# A nanobody against a Eubacterium phage tail assembly protein

A glutamate on a helix of the target, a phage tail assembly protein from Eubacterium, is cradled in hydrogen bonds by the nanobody's CDR2 loop. Nearby, CDR3 covers a hydrophobic patch, while CDR1 meets a charged target loop. All structures here are computed, and each effect on binding comes from a calculated assessment of the interface, not an experiment.

Target sequence: MSKIIDITNKLAFEDNPRLKIKDTELEIDATAENMLKVMGLVSDRPTAKDVEELCKIIFTDDSKEKLSKMKLSFSDYQKVVMAAVELASGNDDADKNSGE

Starting nanobody (VHH): QVQLVETGGGLVQPGGSLRLSCTASGFPFGTYALRWVRQAPGKGLEWLSGISAYLDKTTYADSVKGRFTISRDNAKNTLYLQMNSLQPDDTAVYFCAAESLLQAFRRSGLRSFQYWGQGTQVTVSS

Numbering is sequential along each chain rather than by an antibody scheme. Every substitution is in the binder, and each candidate is built from, and compared with, the running best.

## CDR1 and the rim of CDR3

F27M leaves predicted affinity about the same. In CDR1, Phe27 only grazes the target's Arg45, and methionine finds no steady partner. The pose shifts and the binder's Lys57 gains a salt bridge to target Asp92, without net benefit. The starting design remains the running best.

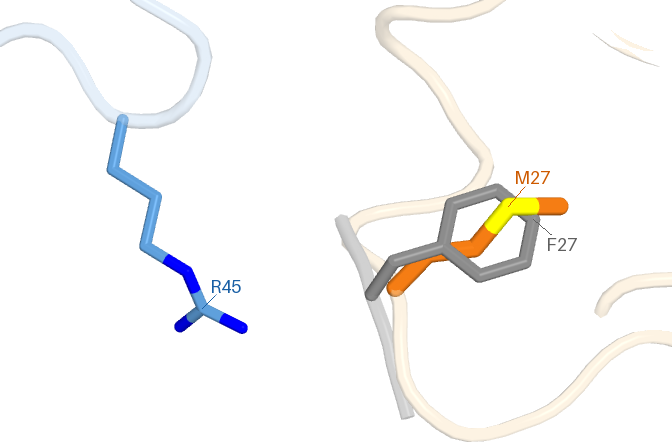
F27M near target Arg45, with the old side chain gray, the new one orange and target residues blue. Dashes in these pictures mark polar contacts in a single prediction; the text counts only contacts that most of the models share.

With T31S and A104S together, predicted affinity rises. Ser31 in CDR1 keeps threonine's hydrogen bond to the backbone of target Asp44. In CDR3, Ser104 settles against target Asn91, which alanine hardly reaches, while the binder's Tyr54 loses contact with target Ala83. A small hydroxyl plausibly suits the asparagine's amide, but this candidate cannot separate the two substitutions. Both are carried forward.

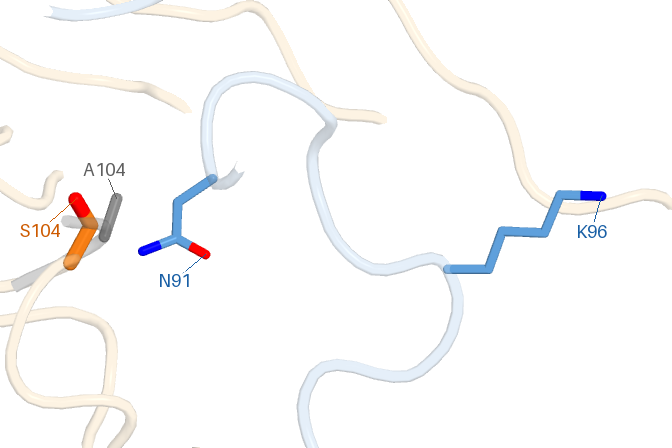
A104S with target Asn91 and Lys96.

G109K makes no appreciable difference to the prediction and is not kept. Gly109 in CDR3 just brushes target Ser98, and lysine makes no lasting contact. Even on an acidic target, a positive charge may offer little without a partner.

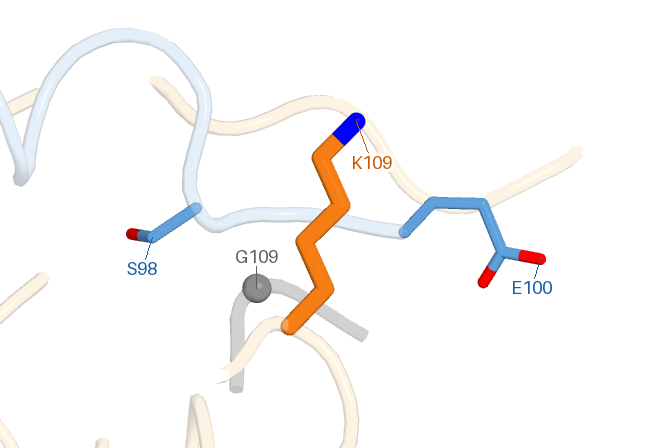
G109K with target Ser98 and Glu100.

The pair K57R and S104A comes out behind in the prediction. Lys57 in CDR2 forms a salt bridge with target Asp92, whereas arginine, despite its matching charge, merely skims target Leu87. Ala104 still rests on target Asn91 but lacks the hydroxyl, and in the shifted pose the binder's Trp47 leaves target Asp95. Either substitution could be responsible, and neither is kept.

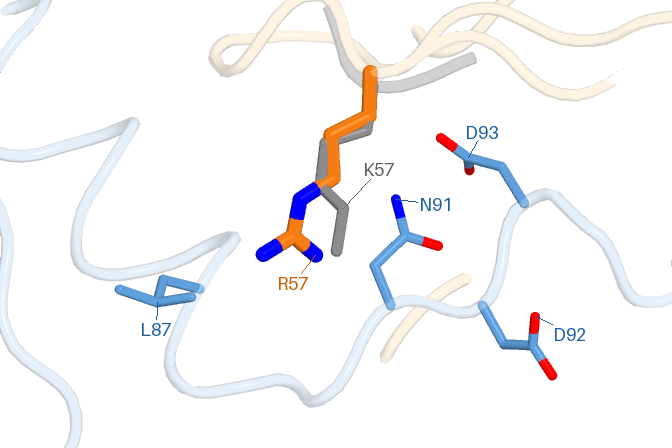
K57R with target Leu87, Asn91, Asp92 and Asp93.

When S104M is combined with G109M, the modelled interface deteriorates. Met104 lies against target Asn91 as serine does, and Met109 has no stable contact. A hydrophobic side chain may be a poor neighbor for that polar amide, although the pairing leaves the cause open. The running best retains Ser104 and Gly109.

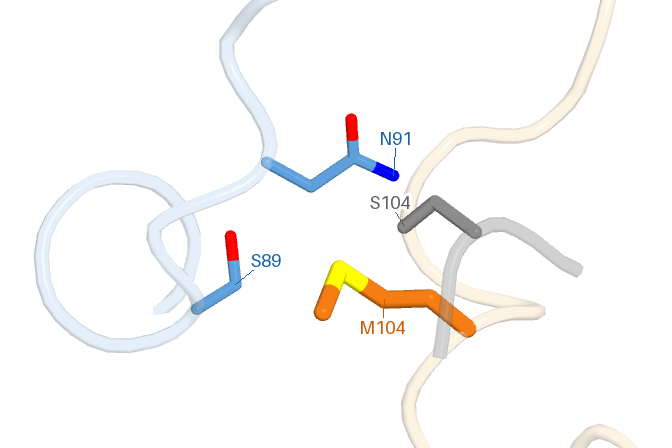
S104M with target Ser89 and Asn91.

G109Q ends level with the running best in the prediction and is set aside. Glutamine gives up glycine's faint touch on target Ser98 and, like lysine, engages nothing in return.

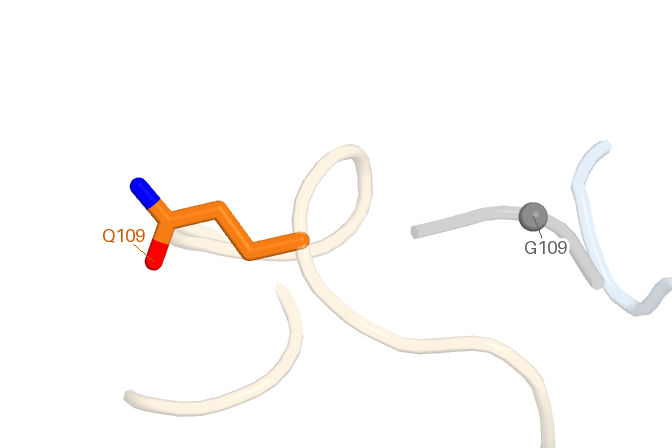
G109Q, with the old binder laid onto the new pose.

Predicted affinity also holds steady with P28T. Pro28 in CDR1 sits against target Asp44 and Arg45, which threonine scarcely reaches. The pose moves, and the binder's Ser31 and Tyr32 lose their hydrogen bonds to that aspartate. The contacts do not explain why these losses cost so little. Pro28 stays.

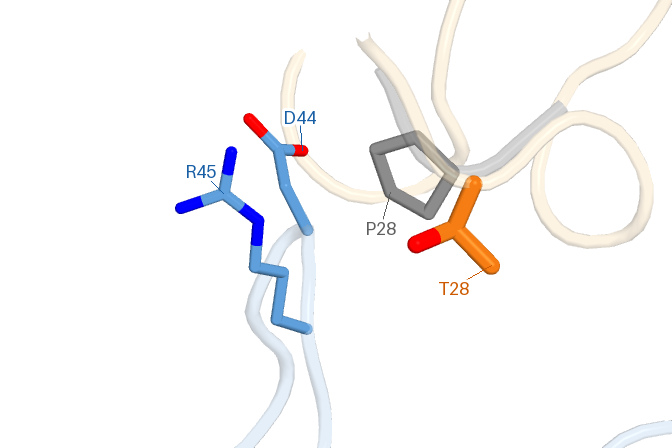
P28T with target Asp44 and Arg45.

## CDR3 between the helices and the polar loop

F105M is expected to enhance affinity, and it joins the running best. Phe105 in CDR3 spreads across target Met35, Met39, Val42 and Ser89, whereas methionine retains steady contact only with Ser89. A flexible hydrophobic chain may fit this helical surface more comfortably than a rigid ring, but the contacts alone do not account for the gain. Touching more residues need not give a better prediction.

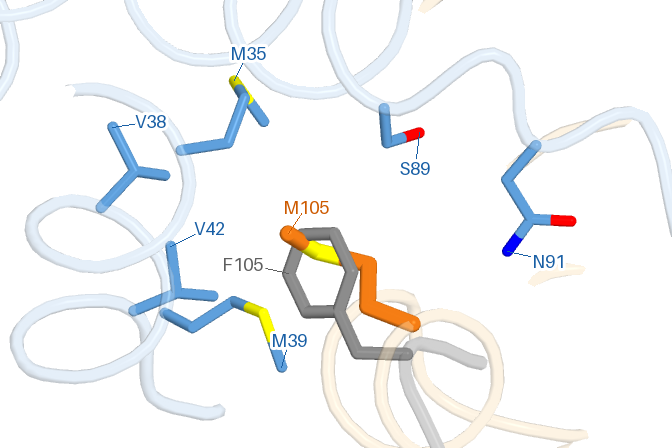
F105M with target Met35, Val38, Met39, Val42, Ser89 and Asn91.

S104Y with R111Q leaves the modelled interface about as good as before. Ser104 now donates or accepts a hydrogen bond at target Asn91; tyrosine lies against that residue and bonds to it through interactions involving backbone atoms. Gln111 in CDR3 loses arginine's contact with target Lys96, while the binder's Tyr54 and Lys57 gain packing against target Ala83 and Asp92, respectively. Gains and losses may cancel, and the pair is not adopted.

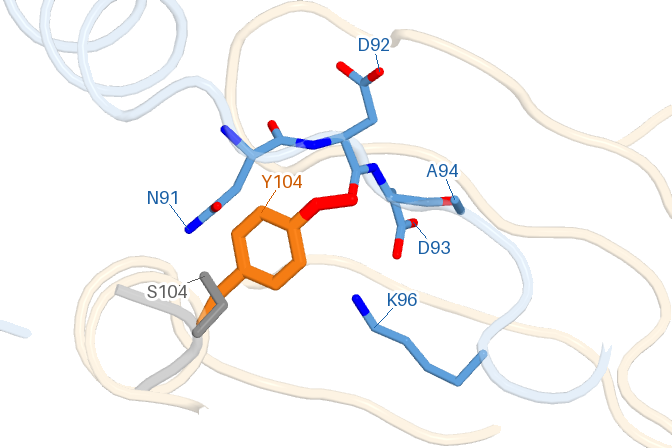
S104Y with target Asn91, Asp92, Asp93, Ala94 and Lys96.

K57H and S104D together bring no real change in predicted affinity. His57 loses the salt bridge to target Asp92 and only brushes target Asn91. Asp104 trades serine's hydrogen bond for a salt bridge with target Lys96, but also approaches the like charge of target Asp93. Among other adjustments, the binder's Glu99 pairs with the same lysine and its Tyr54 stops packing against target Glu86. On a loop of mixed charge, attraction and repulsion may offset each other. The running best is unchanged.

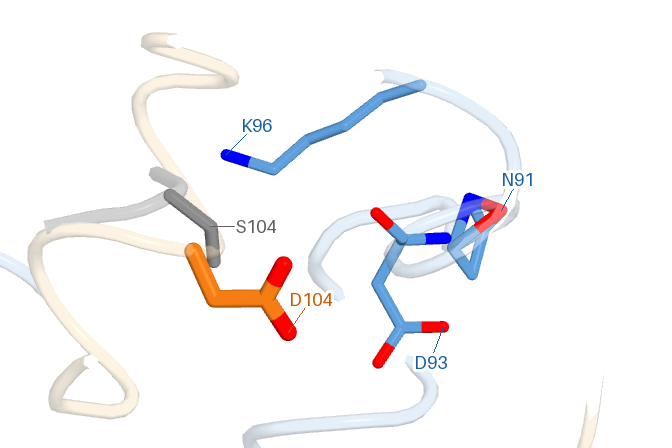
S104D with target Asn91, Asp93 and Lys96.

## In and around the binding loops

The modelled interface improves with L34M, which is carried forward. Neither leucine nor methionine at this CDR1 position makes steady contact with the target. The pose shifts, however, and the binder's Ser31 comes to rest against target Asp44. This position usually faces the core of an antibody domain, so an indirect effect on how CDR1 sits is a reasonable inference.

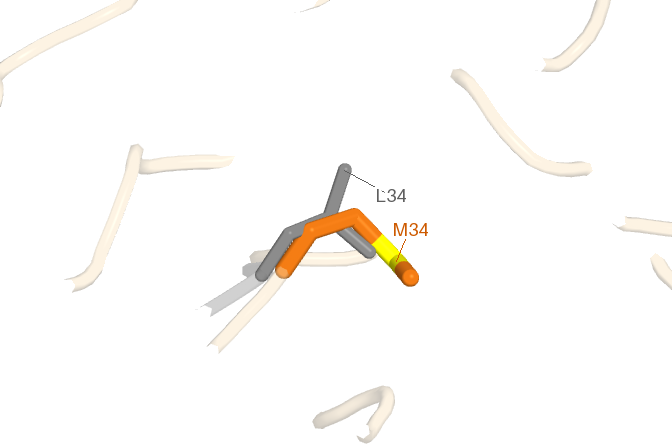
L34M, with no target residue close enough to be drawn.

Predicted affinity falls when P28W and G50N are made together. Tryptophan keeps proline's contact with target Arg45 but loses Asp44, and Asn50 in CDR2 loses glycine's glancing contact with target Asp93. The pose changes, and the binder's Ser100 gains a hydrogen bond to target Asp44. Added bulk at either position may disturb the seating of the loops, and both substitutions are dropped.

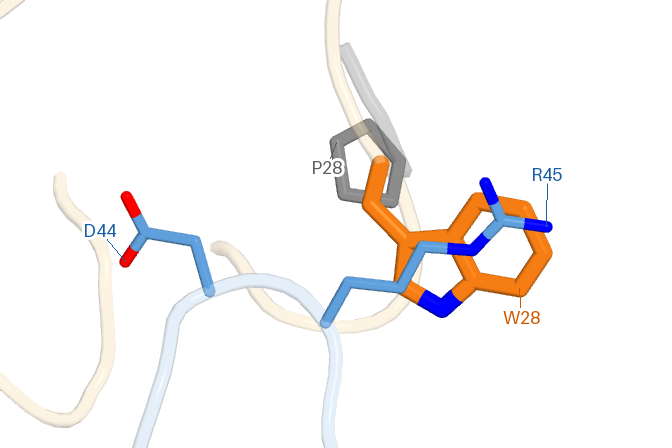
P28W with target Asp44 and Arg45.

S104A, this time alone, is expected to reduce affinity. Ser104 hydrogen-bonds to target Asn91 through both side chain and backbone, whereas alanine only grazes target Asp93. As the pose shifts, the binder also loses Ser31's packing against target Asp44, Trp47's against target Lys96, and Ala53's backbone bond to target Glu86. This candidate isolates the hydroxyl and suggests that it helps position the whole nanobody. Ser104 stays.

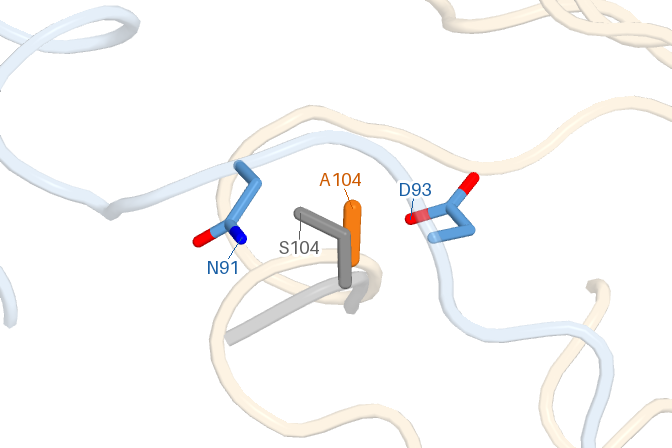
S104A with target Asn91 and Asp93.

## CDR2 around target Glu86, and neighboring CDR3

L55Y comes out even in the prediction and is not kept. Tyrosine covers the same target residues as leucine: Ala83, Glu86 and Leu87. Hydrogen bonds to that glutamate from the binder's Ser52 and the backbone at position 55 disappear, while CDR3 gains contacts with target Val38, Asn91 and Asp95. The helix face apparently has room for an aromatic ring but does not reward it.

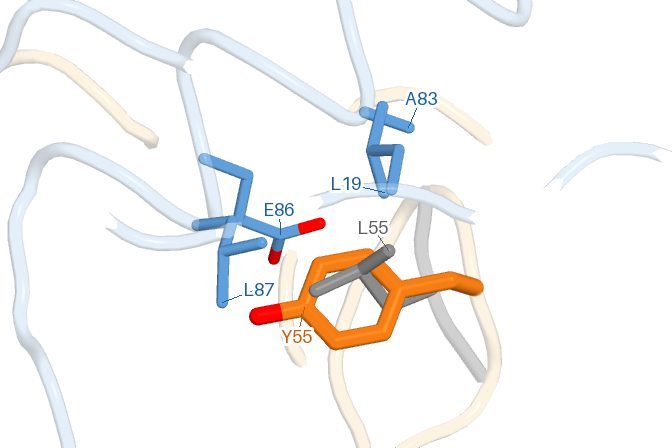
L55Y with target Leu19, Ala83, Glu86 and Leu87.

With Y54M, predicted affinity falls. Tyr54 lies across target Met82, Ala83 and Glu86. Methionine keeps the backbone hydrogen bond to the glutamate, but its packing moves off that residue toward target Lys79. The binder's Pro28 and Ser31 also let go of target Asp44, which bonds to Ser100 and Gln114 of the binder instead. A broad ring may seat CDR2 better than a narrow chain, and Tyr54 is retained.

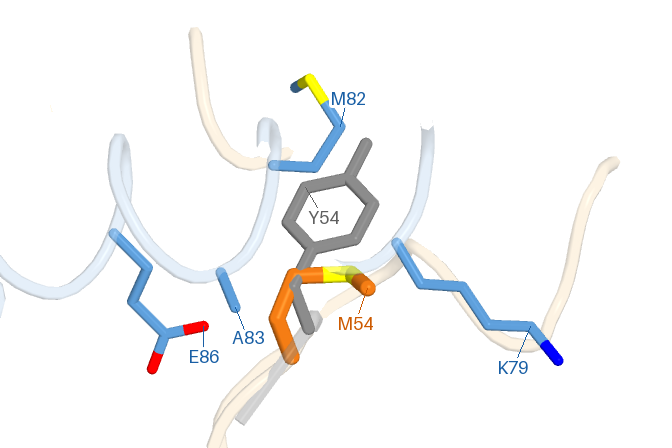
Y54M with target Lys79, Met82, Ala83 and Glu86.

The candidate carrying I51P and S112D comes out far behind in the prediction and is discarded. Ile51 in CDR2 and Ser112 in CDR3 only skim target Asp93 and Lys96, respectively, and their replacements hold no steady contact. The pose shifts, costing the binder's Ser31 and Trp47 their packing against target Asp44 and Lys96. These losses seem small for such a drop. Proline removes a backbone NH and may distort the base of CDR2, though a contribution from the new aspartate cannot be excluded.

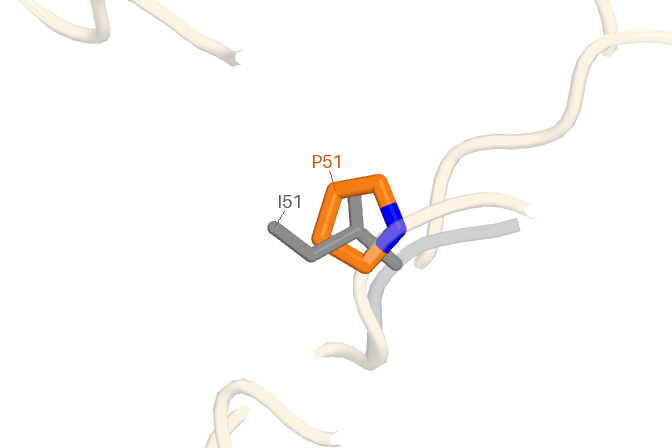
I51P, with no target residue near enough to be shown.

L55E makes the modelled interface deteriorate, so Leu55 stays. The new glutamate still lies against target Glu86 and Leu87, and even bonds to the latter's backbone, but it loses target Ala83 and puts a negative charge beside Glu86. The binder's Ser52 also loses its hydrogen bond there. Since tyrosine at position 55 causes that same loss without a net penalty, repulsion and reduced hydrophobic cover are the likelier explanations.

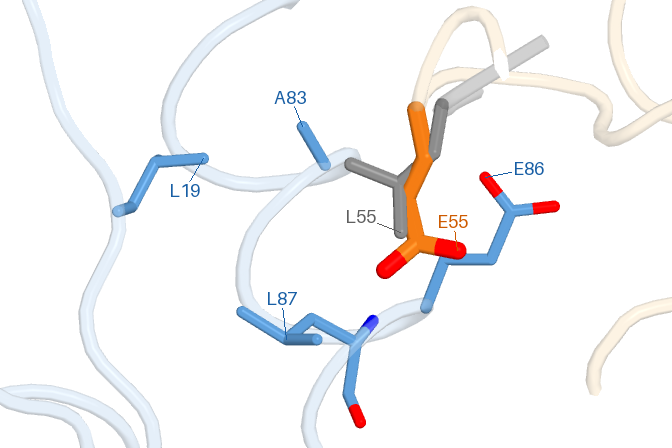
L55E with target Leu19, Ala83, Glu86 and Leu87.

For L102T with G109A, predicted affinity falls sharply. Leu102 in CDR3 rests on target Val42, whereas threonine hydrogen-bonds to target Asp44. Ala109 lacks glycine's light touch on target Lys96. In the altered pose, CDR3 gains other contacts with target Met39, Val42 and Asp44, but the binder's Pro28 and Ser31 lose their hold on that aspartate. Trading a hydrophobic contact for a polar one may be costly, as may restricting a flexible glycine. Neither substitution is kept.

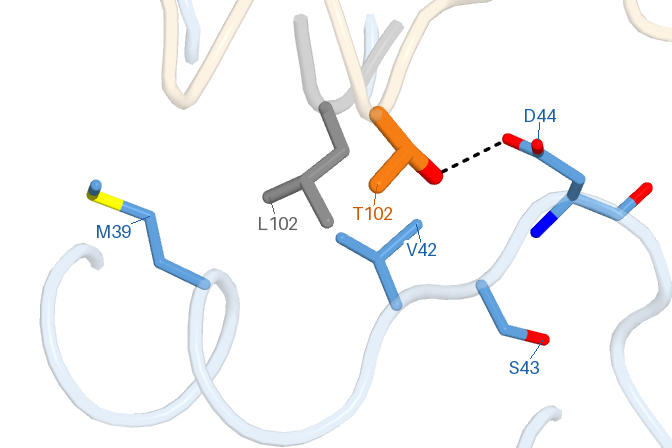
L102T with target Met39, Val42, Ser43 and Asp44.

Y54K is expected to reduce affinity and is not adopted. Lysine preserves contact with target Met82 and Ala83 and the backbone bond to target Glu86, yet it neither packs against that glutamate nor forms a salt bridge with it. The binder's Ser52 loses its bond there too, and its Ser31 stops packing against target Asp44. Taken with the methionine result, this suggests that the ring's shape matters more here than a complementary charge.

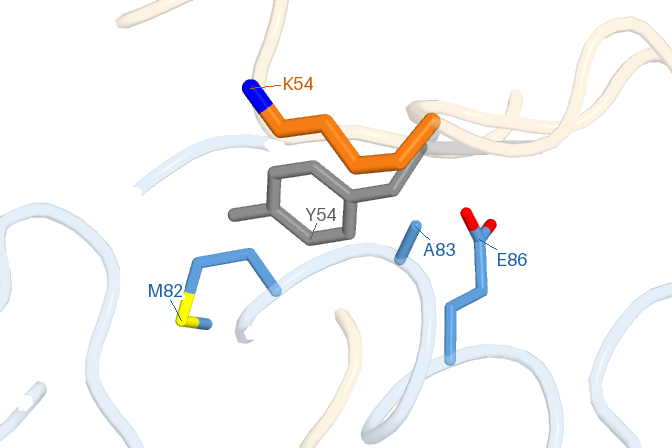
Y54K with target Met82, Ala83 and Glu86.

## The interface as a whole

The best design overall carries T31S, L34M, A104S and F105M. It comes out far ahead of the start in the prediction, and its interface is modelled with moderate confidence.

Final sequence: QVQLVETGGGLVQPGGSLRLSCTASGFPFGSYAMRWVRQAPGKGLEWLSGISAYLDKTTYADSVKGRFTISRDNAKNTLYLQMNSLQPDDTAVYFCAAESLLQSMRRSGLRSFQYWGQGTQVTVSS

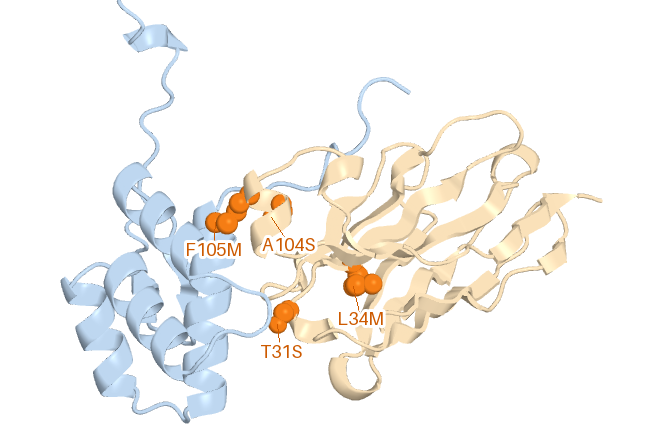
The final complex, with the target pale blue, the binder pale orange and the side chains that differ from the start as orange spheres.

On the target helix bearing Glu86, the predictions favor a CDR2 that offers hydrogen bonds from Ser52 and the backbone of positions 53 to 55. They prefer tyrosine to methionine or lysine at binder position 54, and an uncharged, largely hydrophobic residue such as leucine or tyrosine at 55.

In CDR3, they favor a hydrogen-bonding side chain at 104, facing target Asn91. Serine suffices, and tyrosine and aspartate are tolerated in the pairs tried. Methionine is preferred to phenylalanine at 105, where it meets target Met39 and Ser89 in the final model, while the binder's Leu101 and Leu102 cover target Val85 and Val42.

CDR1 meets target Asp44 through Pro28, Ser31 and Tyr32, with methionine favored behind them at 34. The binder's Arg35 and Glu99 form salt bridges with target Asp93 and Lys96, and its framework Trp47 rests on that lysine, though these binder positions are untested.

The predictions argue against a negative charge at binder position 55, losing the ring at 54, and alanine at 104, and they show no benefit from long polar side chains at 109. The combinations most worth avoiding are proline at 51 with aspartate at 112, and threonine at 102 with alanine at 109.